A glutamine on the face of a helix marks the middle of this site, with hydrophobic side chains on one side and charged ones nearby. It belongs to a RelE/StbE family addiction module toxin from Parabacteroides, and the binder is a nanobody. All structures here are predicted, and each effect on binding is inferred from how the modelled interface rates, not measured.

Target sequence: MQVVWLDEAKVLFKEAISFGFLAFGEKAVIRFVDEVQRTNERLSVFPRLGKIEPALRGLKREYRSLVVHKNYKVIYYIDDDMVFIASFWSTRCNPNSLRSGIKKIR

Starting nanobody: QGQLVESGGGLVQPGGSLRLSCADAGDIFDGYILAWYRQAPGKERELVARITLSSRTKYADFVKGRFTISRDNAKSTLYLQMNSLKPEDTAMYYCARESIFDNNADYWGQGTRVTVSA

The predicted pose of the binder on its target:
């Protein structure tokens, strides 16, 4: 199953990369990117691996989440035999902000 | 729009070796996945090998252990060591950056020609 990242998820991932480089250096960023790449591979084979995201219940789509790293998870949904990564979310952030951002996705 | 620049192509005998290089291939911010593709006359472009930032590799089946992809992140350079070359390896070889976000190649080089002939 193909995995495609939506624009907001790309932006948040790039911000996480920039923060990780400044805070922890290049080797930590390389490992972090590798974990994300492995997550894409796992979701391409096992698209329902992530749990249904409690903070996003009741929305139009069934959003799932999967922890990628200690402080980050991907937020995604399945549609048309594709996996759409809708957000790359810091687990330290308020879930209401996640819900508000997701509601803007049509 | 950085341009990837391939080098190291040329004419070589069957069984010979070449080392391809790709300058300005990408760094930790834009070179998450780097790849070599090839295109023989009259054929479609095909993947040869792929490498991640952490140097995890994947090869097309026709490579069969003859080629080794590698990268030097500090120099932003991608390499392809080609050994035991065969006439069917004759093609234009392209360096590419692939997107972690949608499995598409975002940027291509202009290519370097490899000719394997007696």
């Amino acid at each position: 199953m193909q995995v495609v990242w939506l624009d907001e998820a790309k932006v948040l991932f790039k911000e996480a990369i920039s923060f990780g480089f400044l805070a922890f250096g290049e080797k930590a960023v390389i490992r972090f990117v590798d974990e994300v790449q492995r997550t894409n591979e796992r979701l391409s084979v096992f698209p329902r691996l992530g749990k249904i995201e409690p903070a996003l219940r009741g929305l139009k789509r069934e959003y799932r989440s999967l922890v990628v790293h200690k402080n980050y998870k991907v937020i995604y949904y399945i549609d048309d035999d594709m996996v759409f990564i809708a957000s790359f979310w810091s687990t330290r952030c308020n879930p209401n902000s996640l819900r508000s951002g997701i509601k803007k996705i049509r | 729009q950085g341009q990837l620049v391939e080098s190291g192509g040329g004419l070589v005998q069957p069984g010979g070796s070449l080392r391809l290089s790709c300058a300005d291939a990408g760094d930790i911010f834009d070179g998450y996945i780097l790849a070599w593709y090839r295109q023989a006359p009259g054929k479609e472009r095909e993947l040869v090998a792929r490498i991640t930032l952490s140097s995890r590799t994947k090869y097309a089946d026709f490579v069969k252990g003859r080629f080794t992809i590698s990268r030097d992140n500090a120099k932003s350079t991608l390499y392809l060591q080609m050994n035991s070359l065969k006439p069917e390896d004759t093609a234009m070889y392209y360096c590419a950056r692939e997107s972690i976000f949608d499995n598409n190649a975002d940027y291509w080089g202009q290519g370097t020609r490899v000719t394997v002939s007696a």

Numbering runs sequentially along each chain, without an antibody scheme. The glutamine is target Q37, and all three binder loops reach it. CDR1 also covers target F13, I17 and F21, CDR2 follows the helix from target I30 to E41, and CDR3 sets F101 against target W5, K10, F13 and K14. Each candidate is made from the best design so far, the parent, and swaps always name binder residues.

## Candidate 1: S54G

S54 in CDR2 rests against target D34 and hydrogen-bonds to it. With glycine there, the candidate scores about level with the parent, which stays. G54 only grazes target I30, and binder I28 loses that same residue. The serine's hydrogen bond seems to contribute little in this setting.

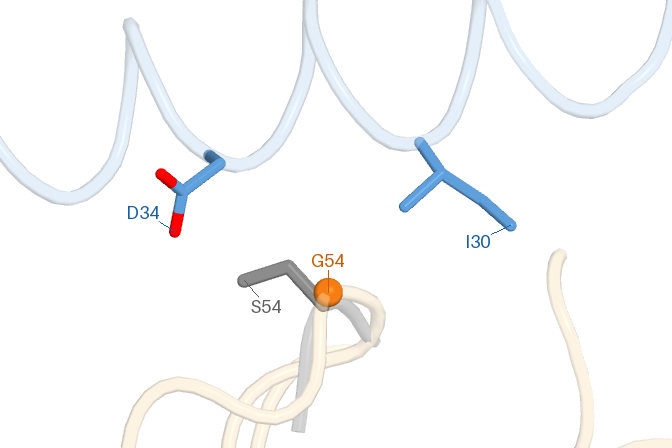
S54G, with the old side chain in gray, the new residue in orange, and target I30 and D34 in blue. These views use one predicted model apiece and draw its polar contacts as dashes; the text counts only contacts that most of the models share.

## Candidate 2: D30I and D106A

Two aspartates are replaced, D30 in CDR1 and D106 in CDR3, neither in consistent contact with the target. The pair is predicted to improve binding, and this becomes the parent. The new side chains find no lasting partner either, but their surroundings shift. Binder Y32 gains target I17, and binder T52 and D102 hydrogen-bond to target D34 and Q2, respectively. Binder I28 gives up target I30, and binder F29 leaves target I17 and F21. Shedding two negative charges may let the loops settle differently, though neither swap can be credited alone.

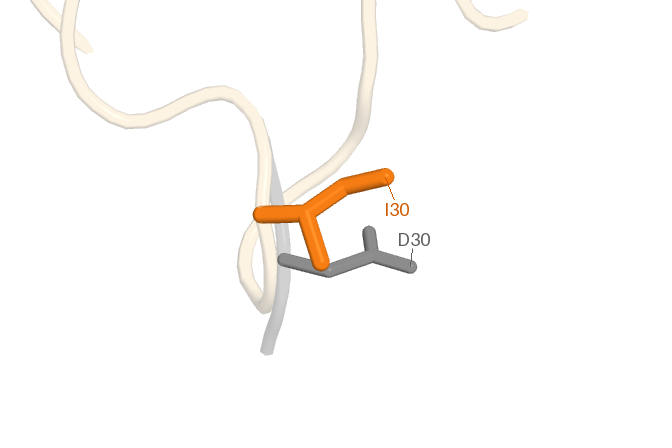
D30I, with no target residue near enough to be drawn.

## Candidate 3: L53T and N103T

L53 in CDR2 lies on target I30 and V33. N103 in CDR3 touches target Q2 and V3 and hydrogen-bonds to the backbone of target M1 and V3. Threonine at both positions underperforms in silico. T53 keeps target I30 and bonds to Q37, while T103 retains only target V3. CDR1 also sheds some packing, although binder I100 gains target F13. Either shortened reach could be responsible.

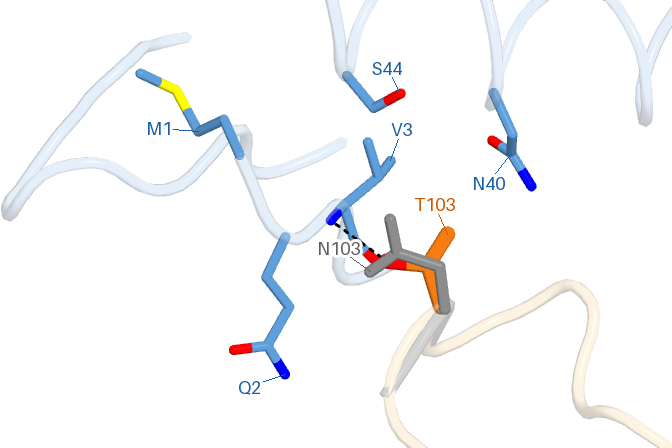
N103T beside target M1, Q2, V3, N40 and S44.

## Candidate 4: I33Y and I100P

Binder I33 in CDR1 and I100 in CDR3 both press against target Q37, and the I100 backbone hydrogen-bonds to target N40. The double swap scores far below the parent. No reliable pose emerges, so contacts cannot explain it. Tyrosine may crowd the glutamine, or proline, which lacks an amide hydrogen, may distort CDR3.

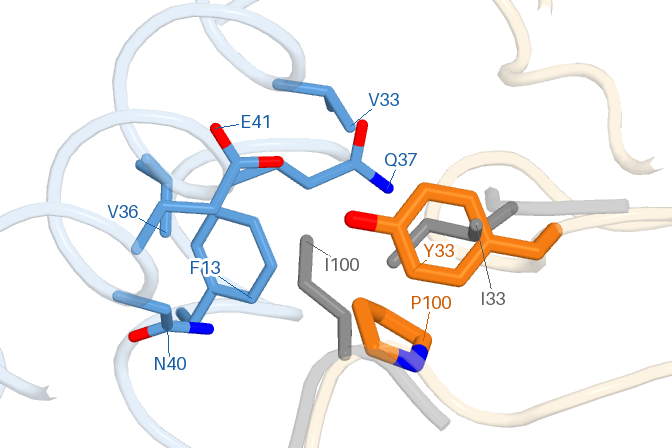
I100P and I33Y, with target Q37, N40 and their neighbours.

## Candidate 5: Y32F

Y32 in CDR1 sits against target F13, I17 and V33, and this swap removes only its hydroxyl. The candidate outperforms the parent in silico and takes its place. F32 now lies on target V33 and D34, and binder F29 recovers target I17, while binder I28 leaves target F21 and E26 and binder L53 leaves target V33. A ring with no hydroxyl to desolvate probably suits this largely nonpolar surface better.

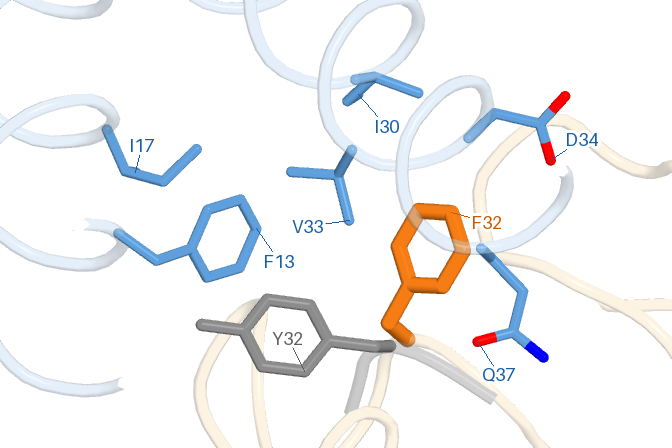
Y32F among target F13, I17, I30, V33, D34 and Q37.

## Candidate 6: F32H and N103T

Histidine replaces the ring on target V33 and D34, and threonine replaces the asparagine spanning target M1 to V3. Together they are predicted to impair binding severely. H32 keeps just target V33 and T103 just target V3, though binder F29 and I100 gain target F21 and V36, respectively. A polar ring may fit poorly here, but its effect cannot be separated from that of N103T.

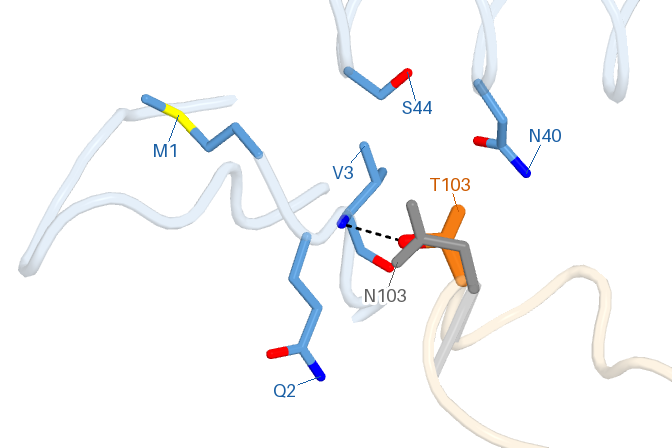
N103T, with target M1 to V3, N40 and S44.

## Candidate 7: G31L

G31 in CDR1 has no regular partner on the target. Giving it a leucine side chain drops the candidate far below the parent in silico. L31 merely brushes target F13 and I17, which does not explain the loss. Perhaps the loop needs a backbone shape that glycine adopts more easily.

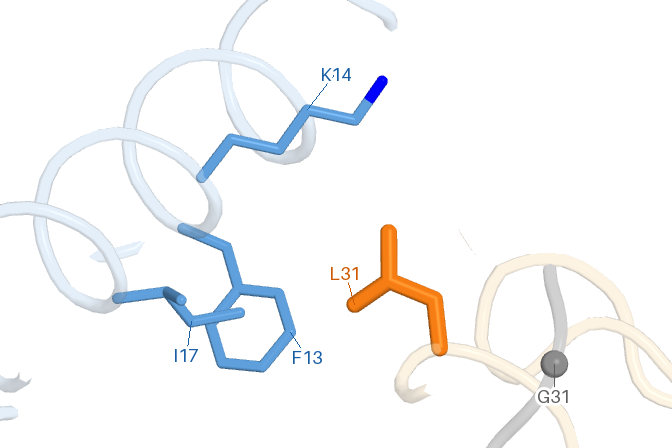
G31L near target F13, K14 and I17, with the old binder laid onto the new pose.

## Candidate 8: L53T

In the present parent, L53 rests on target I30 alone. Threonine, now as a single swap, underperforms by a wide margin in silico. It hardly reaches target I30, and binder F32 slips off target D34. A short, partly polar side chain is probably poor cover for the target's isoleucine.

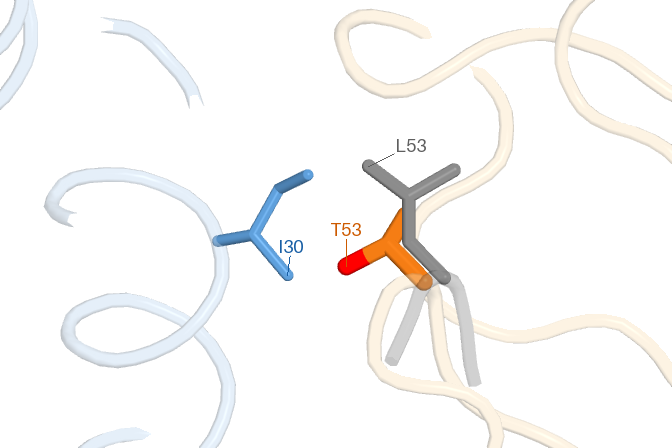
L53T opposite target I30.

## Candidate 9: I33T

Binder I33 offers target Q37 a purely hydrocarbon surface. The swap to threonine is predicted to impair binding greatly. T33 does hydrogen-bond to the glutamine, and binder L53 gains target V33, but binder F32 loses target D34. The new bond apparently cannot repay the lost nonpolar bulk, perhaps because water already satisfies the amide.

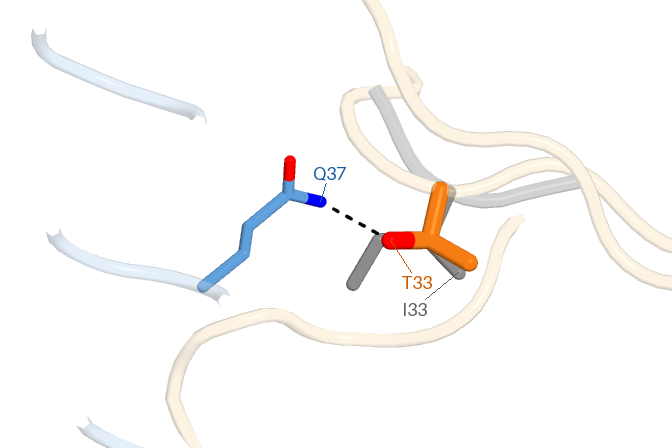
I33T next to target Q37.

## Candidate 10: I28Y and R56Y

I28 in CDR1 skims target F21, V29, I30 and V33. R56 in CDR2 forms salt bridges with target D34 and E41 while lying against the like-charged target R38. With tyrosine at both, the candidate scores far below the parent. Y28 settles on target F21 and E26 and hydrogen-bonds to the latter, but Y56 holds nothing. Binder F32 and S54 also stop packing against target D34. The missing salt bridges are a likely cause.

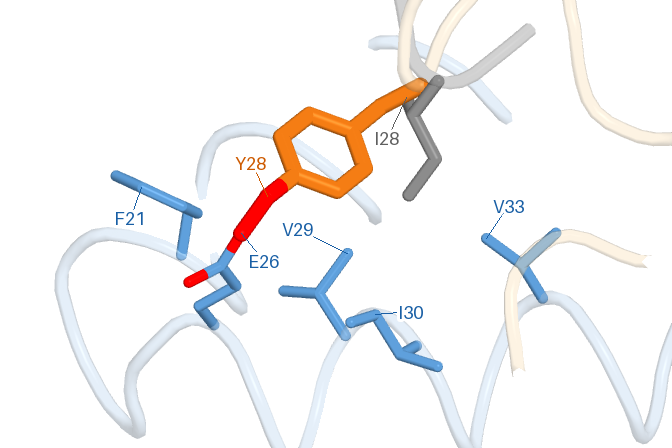
I28Y with target F21, E26, V29, I30 and V33.

## Candidate 11: R56Y

Here only the arginine bridging target D34 and E41 is swapped. A large loss of binding is predicted. Y56 again has no stable contact, and the rest of the interface is unchanged, so this swap suffices for the drop. A positive charge between the two carboxylates seems to outweigh any repulsion from target R38.

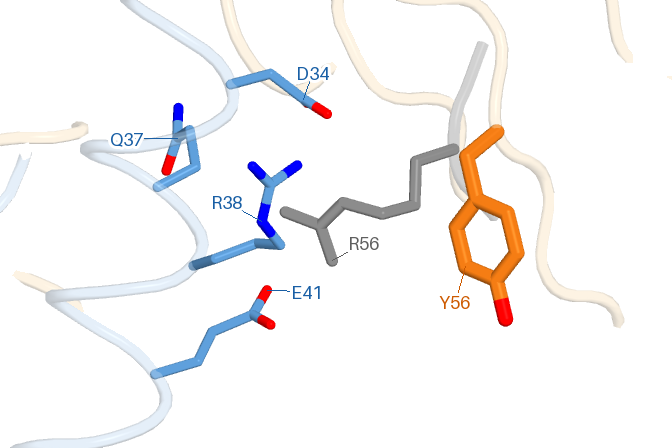
R56Y facing target D34, Q37, R38 and E41.

## Candidate 12: L53V

The leucine on target I30 becomes valine, shorter but still nonpolar. This candidate scores below the parent. V53 touches target I30 and V33, and CDR1 regains target F21 and E26, yet binder F32 loses target D34. The penalty is milder than with threonine, suggesting that both length and hydrophobicity matter.

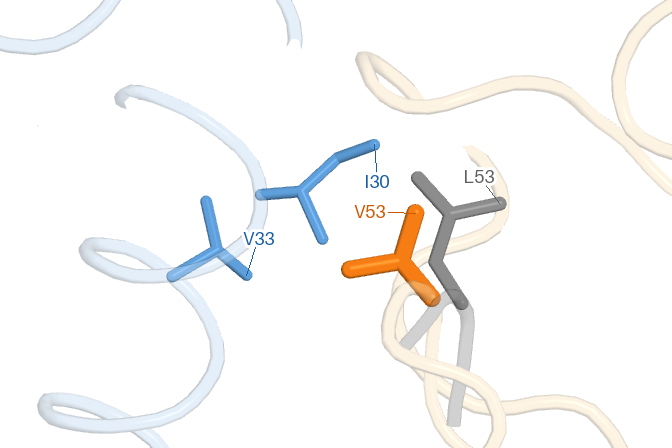
L53V alongside target I30 and V33.

## Candidate 13: F32L

An aliphatic side chain replaces the ring that lies on target V33 and D34. In silico, it underperforms. L32 holds target V33 but not D34, so hydrophobicity alone seems insufficient; a flat ring probably spans this stretch of helix better.

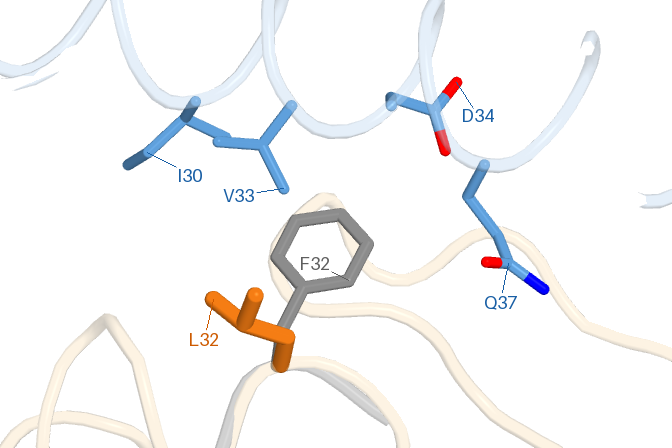
F32L against target I30, V33, D34 and Q37.

## Candidate 14: N104E

N104 in CDR3 leans on target Q2 and hydrogen-bonds to it. Glutamate is predicted to impair binding sharply. E104 still touches the glutamine but loses the bond, while binder I28 picks up target F21. The longer, charged side chain cannot donate a hydrogen bond as asparagine can, which may be the trouble.

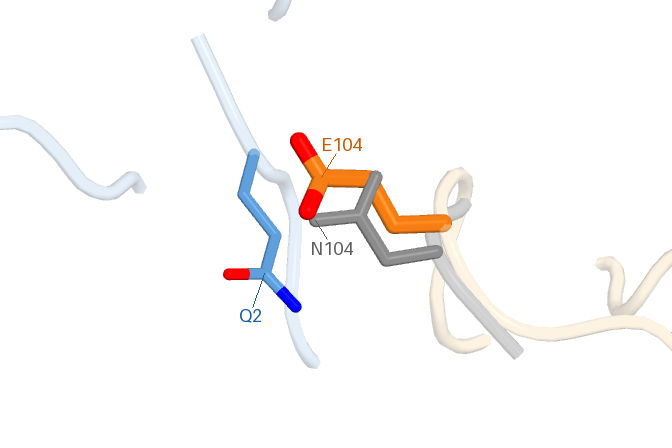
N104E beside target Q2.

## Candidate 15: I33Q

The isoleucine against target Q37 becomes a glutamine itself. The result scores far below the parent. The complex cannot be placed with confidence, leaving no contacts to interpret. Taken with threonine, it suggests that this position needs nonpolar packing more than a hydrogen-bond partner.

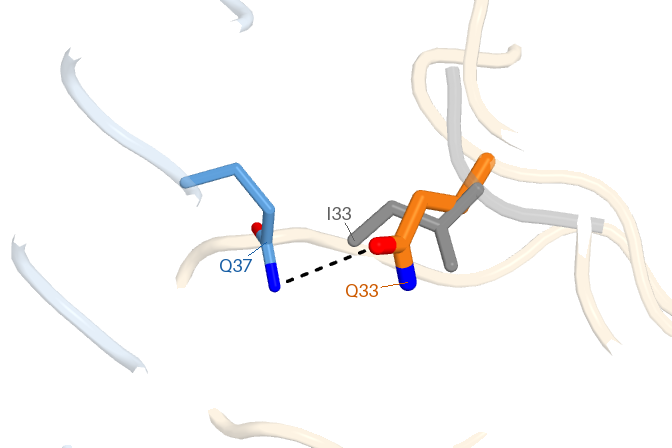
I33Q with target Q37.

## Candidate 16: R56H and F101W

R56 pairs with target D34 and E41. F101 nestles among target W5, K10, F13 and K14, with a main-chain hydrogen bond to W5. Swapping both underperforms heavily in silico, and no trustworthy pose results. Histidine is short and mostly neutral, and tryptophan may overfill the phenylalanine's space; either could account for it.

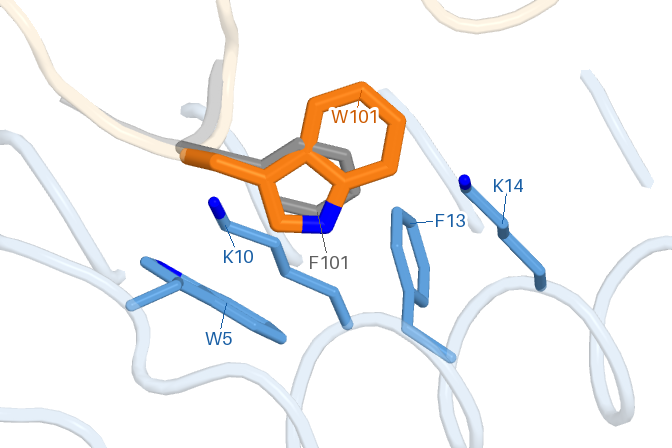
F101W amid target W5, K10, F13 and K14.

## Candidate 17: S54R

Arginine replaces the small serine bonded to target D34. The swap is predicted to impair binding substantially. Instead of pairing with the aspartate, R54 lies against target R31, putting like charges together. Since glycine is tolerated in the starting design, bulk and repulsion are likelier causes than the missing hydrogen bond.

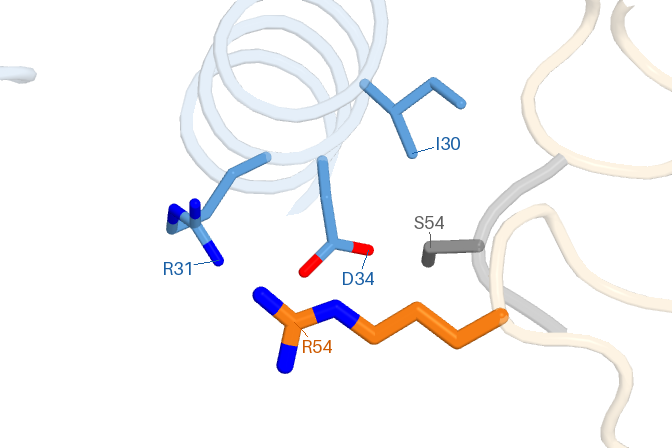
S54R near target I30, R31 and D34.

## Candidate 18: F32Y and T52S

F32, on target V33 and D34, regains its hydroxyl, while T52 in CDR2, lightly touching target D34, loses a methyl group. The pair scores far below the parent. Y32 lies on target F13 and V33 with a backbone hydrogen bond to Q37, and S52 only grazes target D34 and Q37. This fits the earlier preference for phenylalanine, though T52S may contribute.

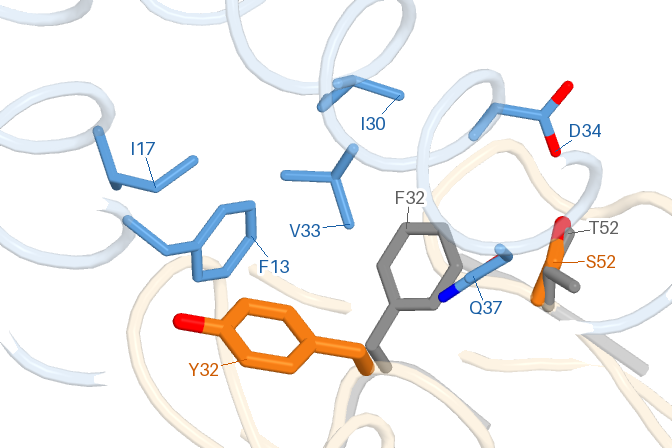
F32Y and T52S with target F13, I17, I30, V33, D34 and Q37.

## Candidate 19: I28G and N104D

Binder I28 makes glancing contact with target F21, V29, I30 and V33, and binder N104 hydrogen-bonds to target Q2. This candidate greatly underperforms in silico. Its pose is too uncertain to read. Glycine may loosen CDR1, and aspartate, like glutamate before it, trades a hydrogen-bond donor for a negative charge.

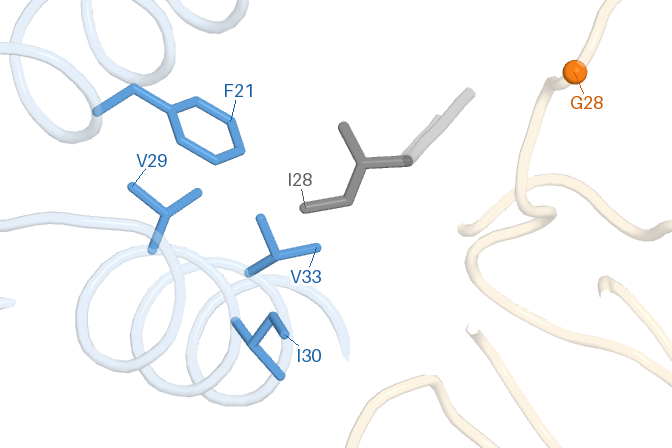
I28G laid onto the parent's pose, with target F21, V29, I30 and V33.

## What the predictions favor

The best design is candidate 5, carrying D30I, Y32F and D106A. It scores far above the start, and its predicted interface is moderately confident.

Final sequence: QGQLVESGGGLVQPGGSLRLSCADAGDIFIGFILAWYRQAPGKERELVARITLSSRTKYADFVKGRFTISRDNAKSTLYLQMNSLKPEDTAMYYCARESIFDNNAAYWGQGTRVTVSA

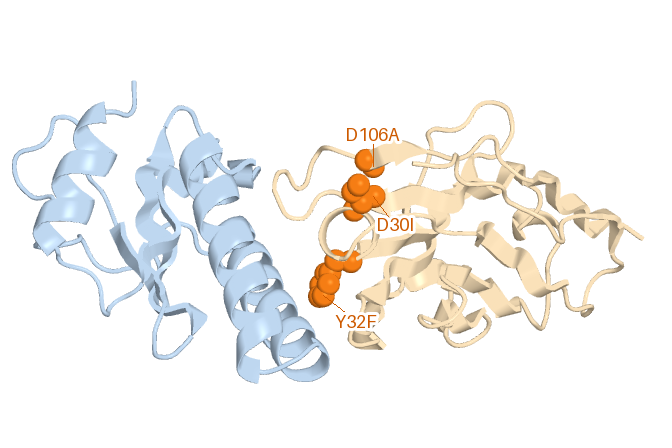
The whole final complex, with the target in pale blue, the binder in pale orange, and side chains that differ from the start as orange spheres.

Along the target helix, the predictions favor nonpolar binder side chains of particular shapes: phenylalanine at 32 over target V33 and D34, isoleucine at 33 against target Q37, and leucine at 53 on target I30. They also favor arginine at binder 56 between target D34 and E41, a small residue at binder 54, and glycine at binder 31.

In CDR3, they favor asparagine at 104 for its hydrogen bond to target Q2. Binder I100 holds target Q37 and N40, and binder F101 to N103 run along the target's N-terminal strand, though none of these is varied alone. Replacing the aspartates at binder 30 and 106 is favored as a pair.

The swaps to avoid, by these predictions, put polar or smaller side chains at the hydrophobic contacts, bulk at binder 31, a positive charge beside target R31, or an acid at binder 104. Here a new hydrogen bond is not expected to make up for lost packing or salt bridges.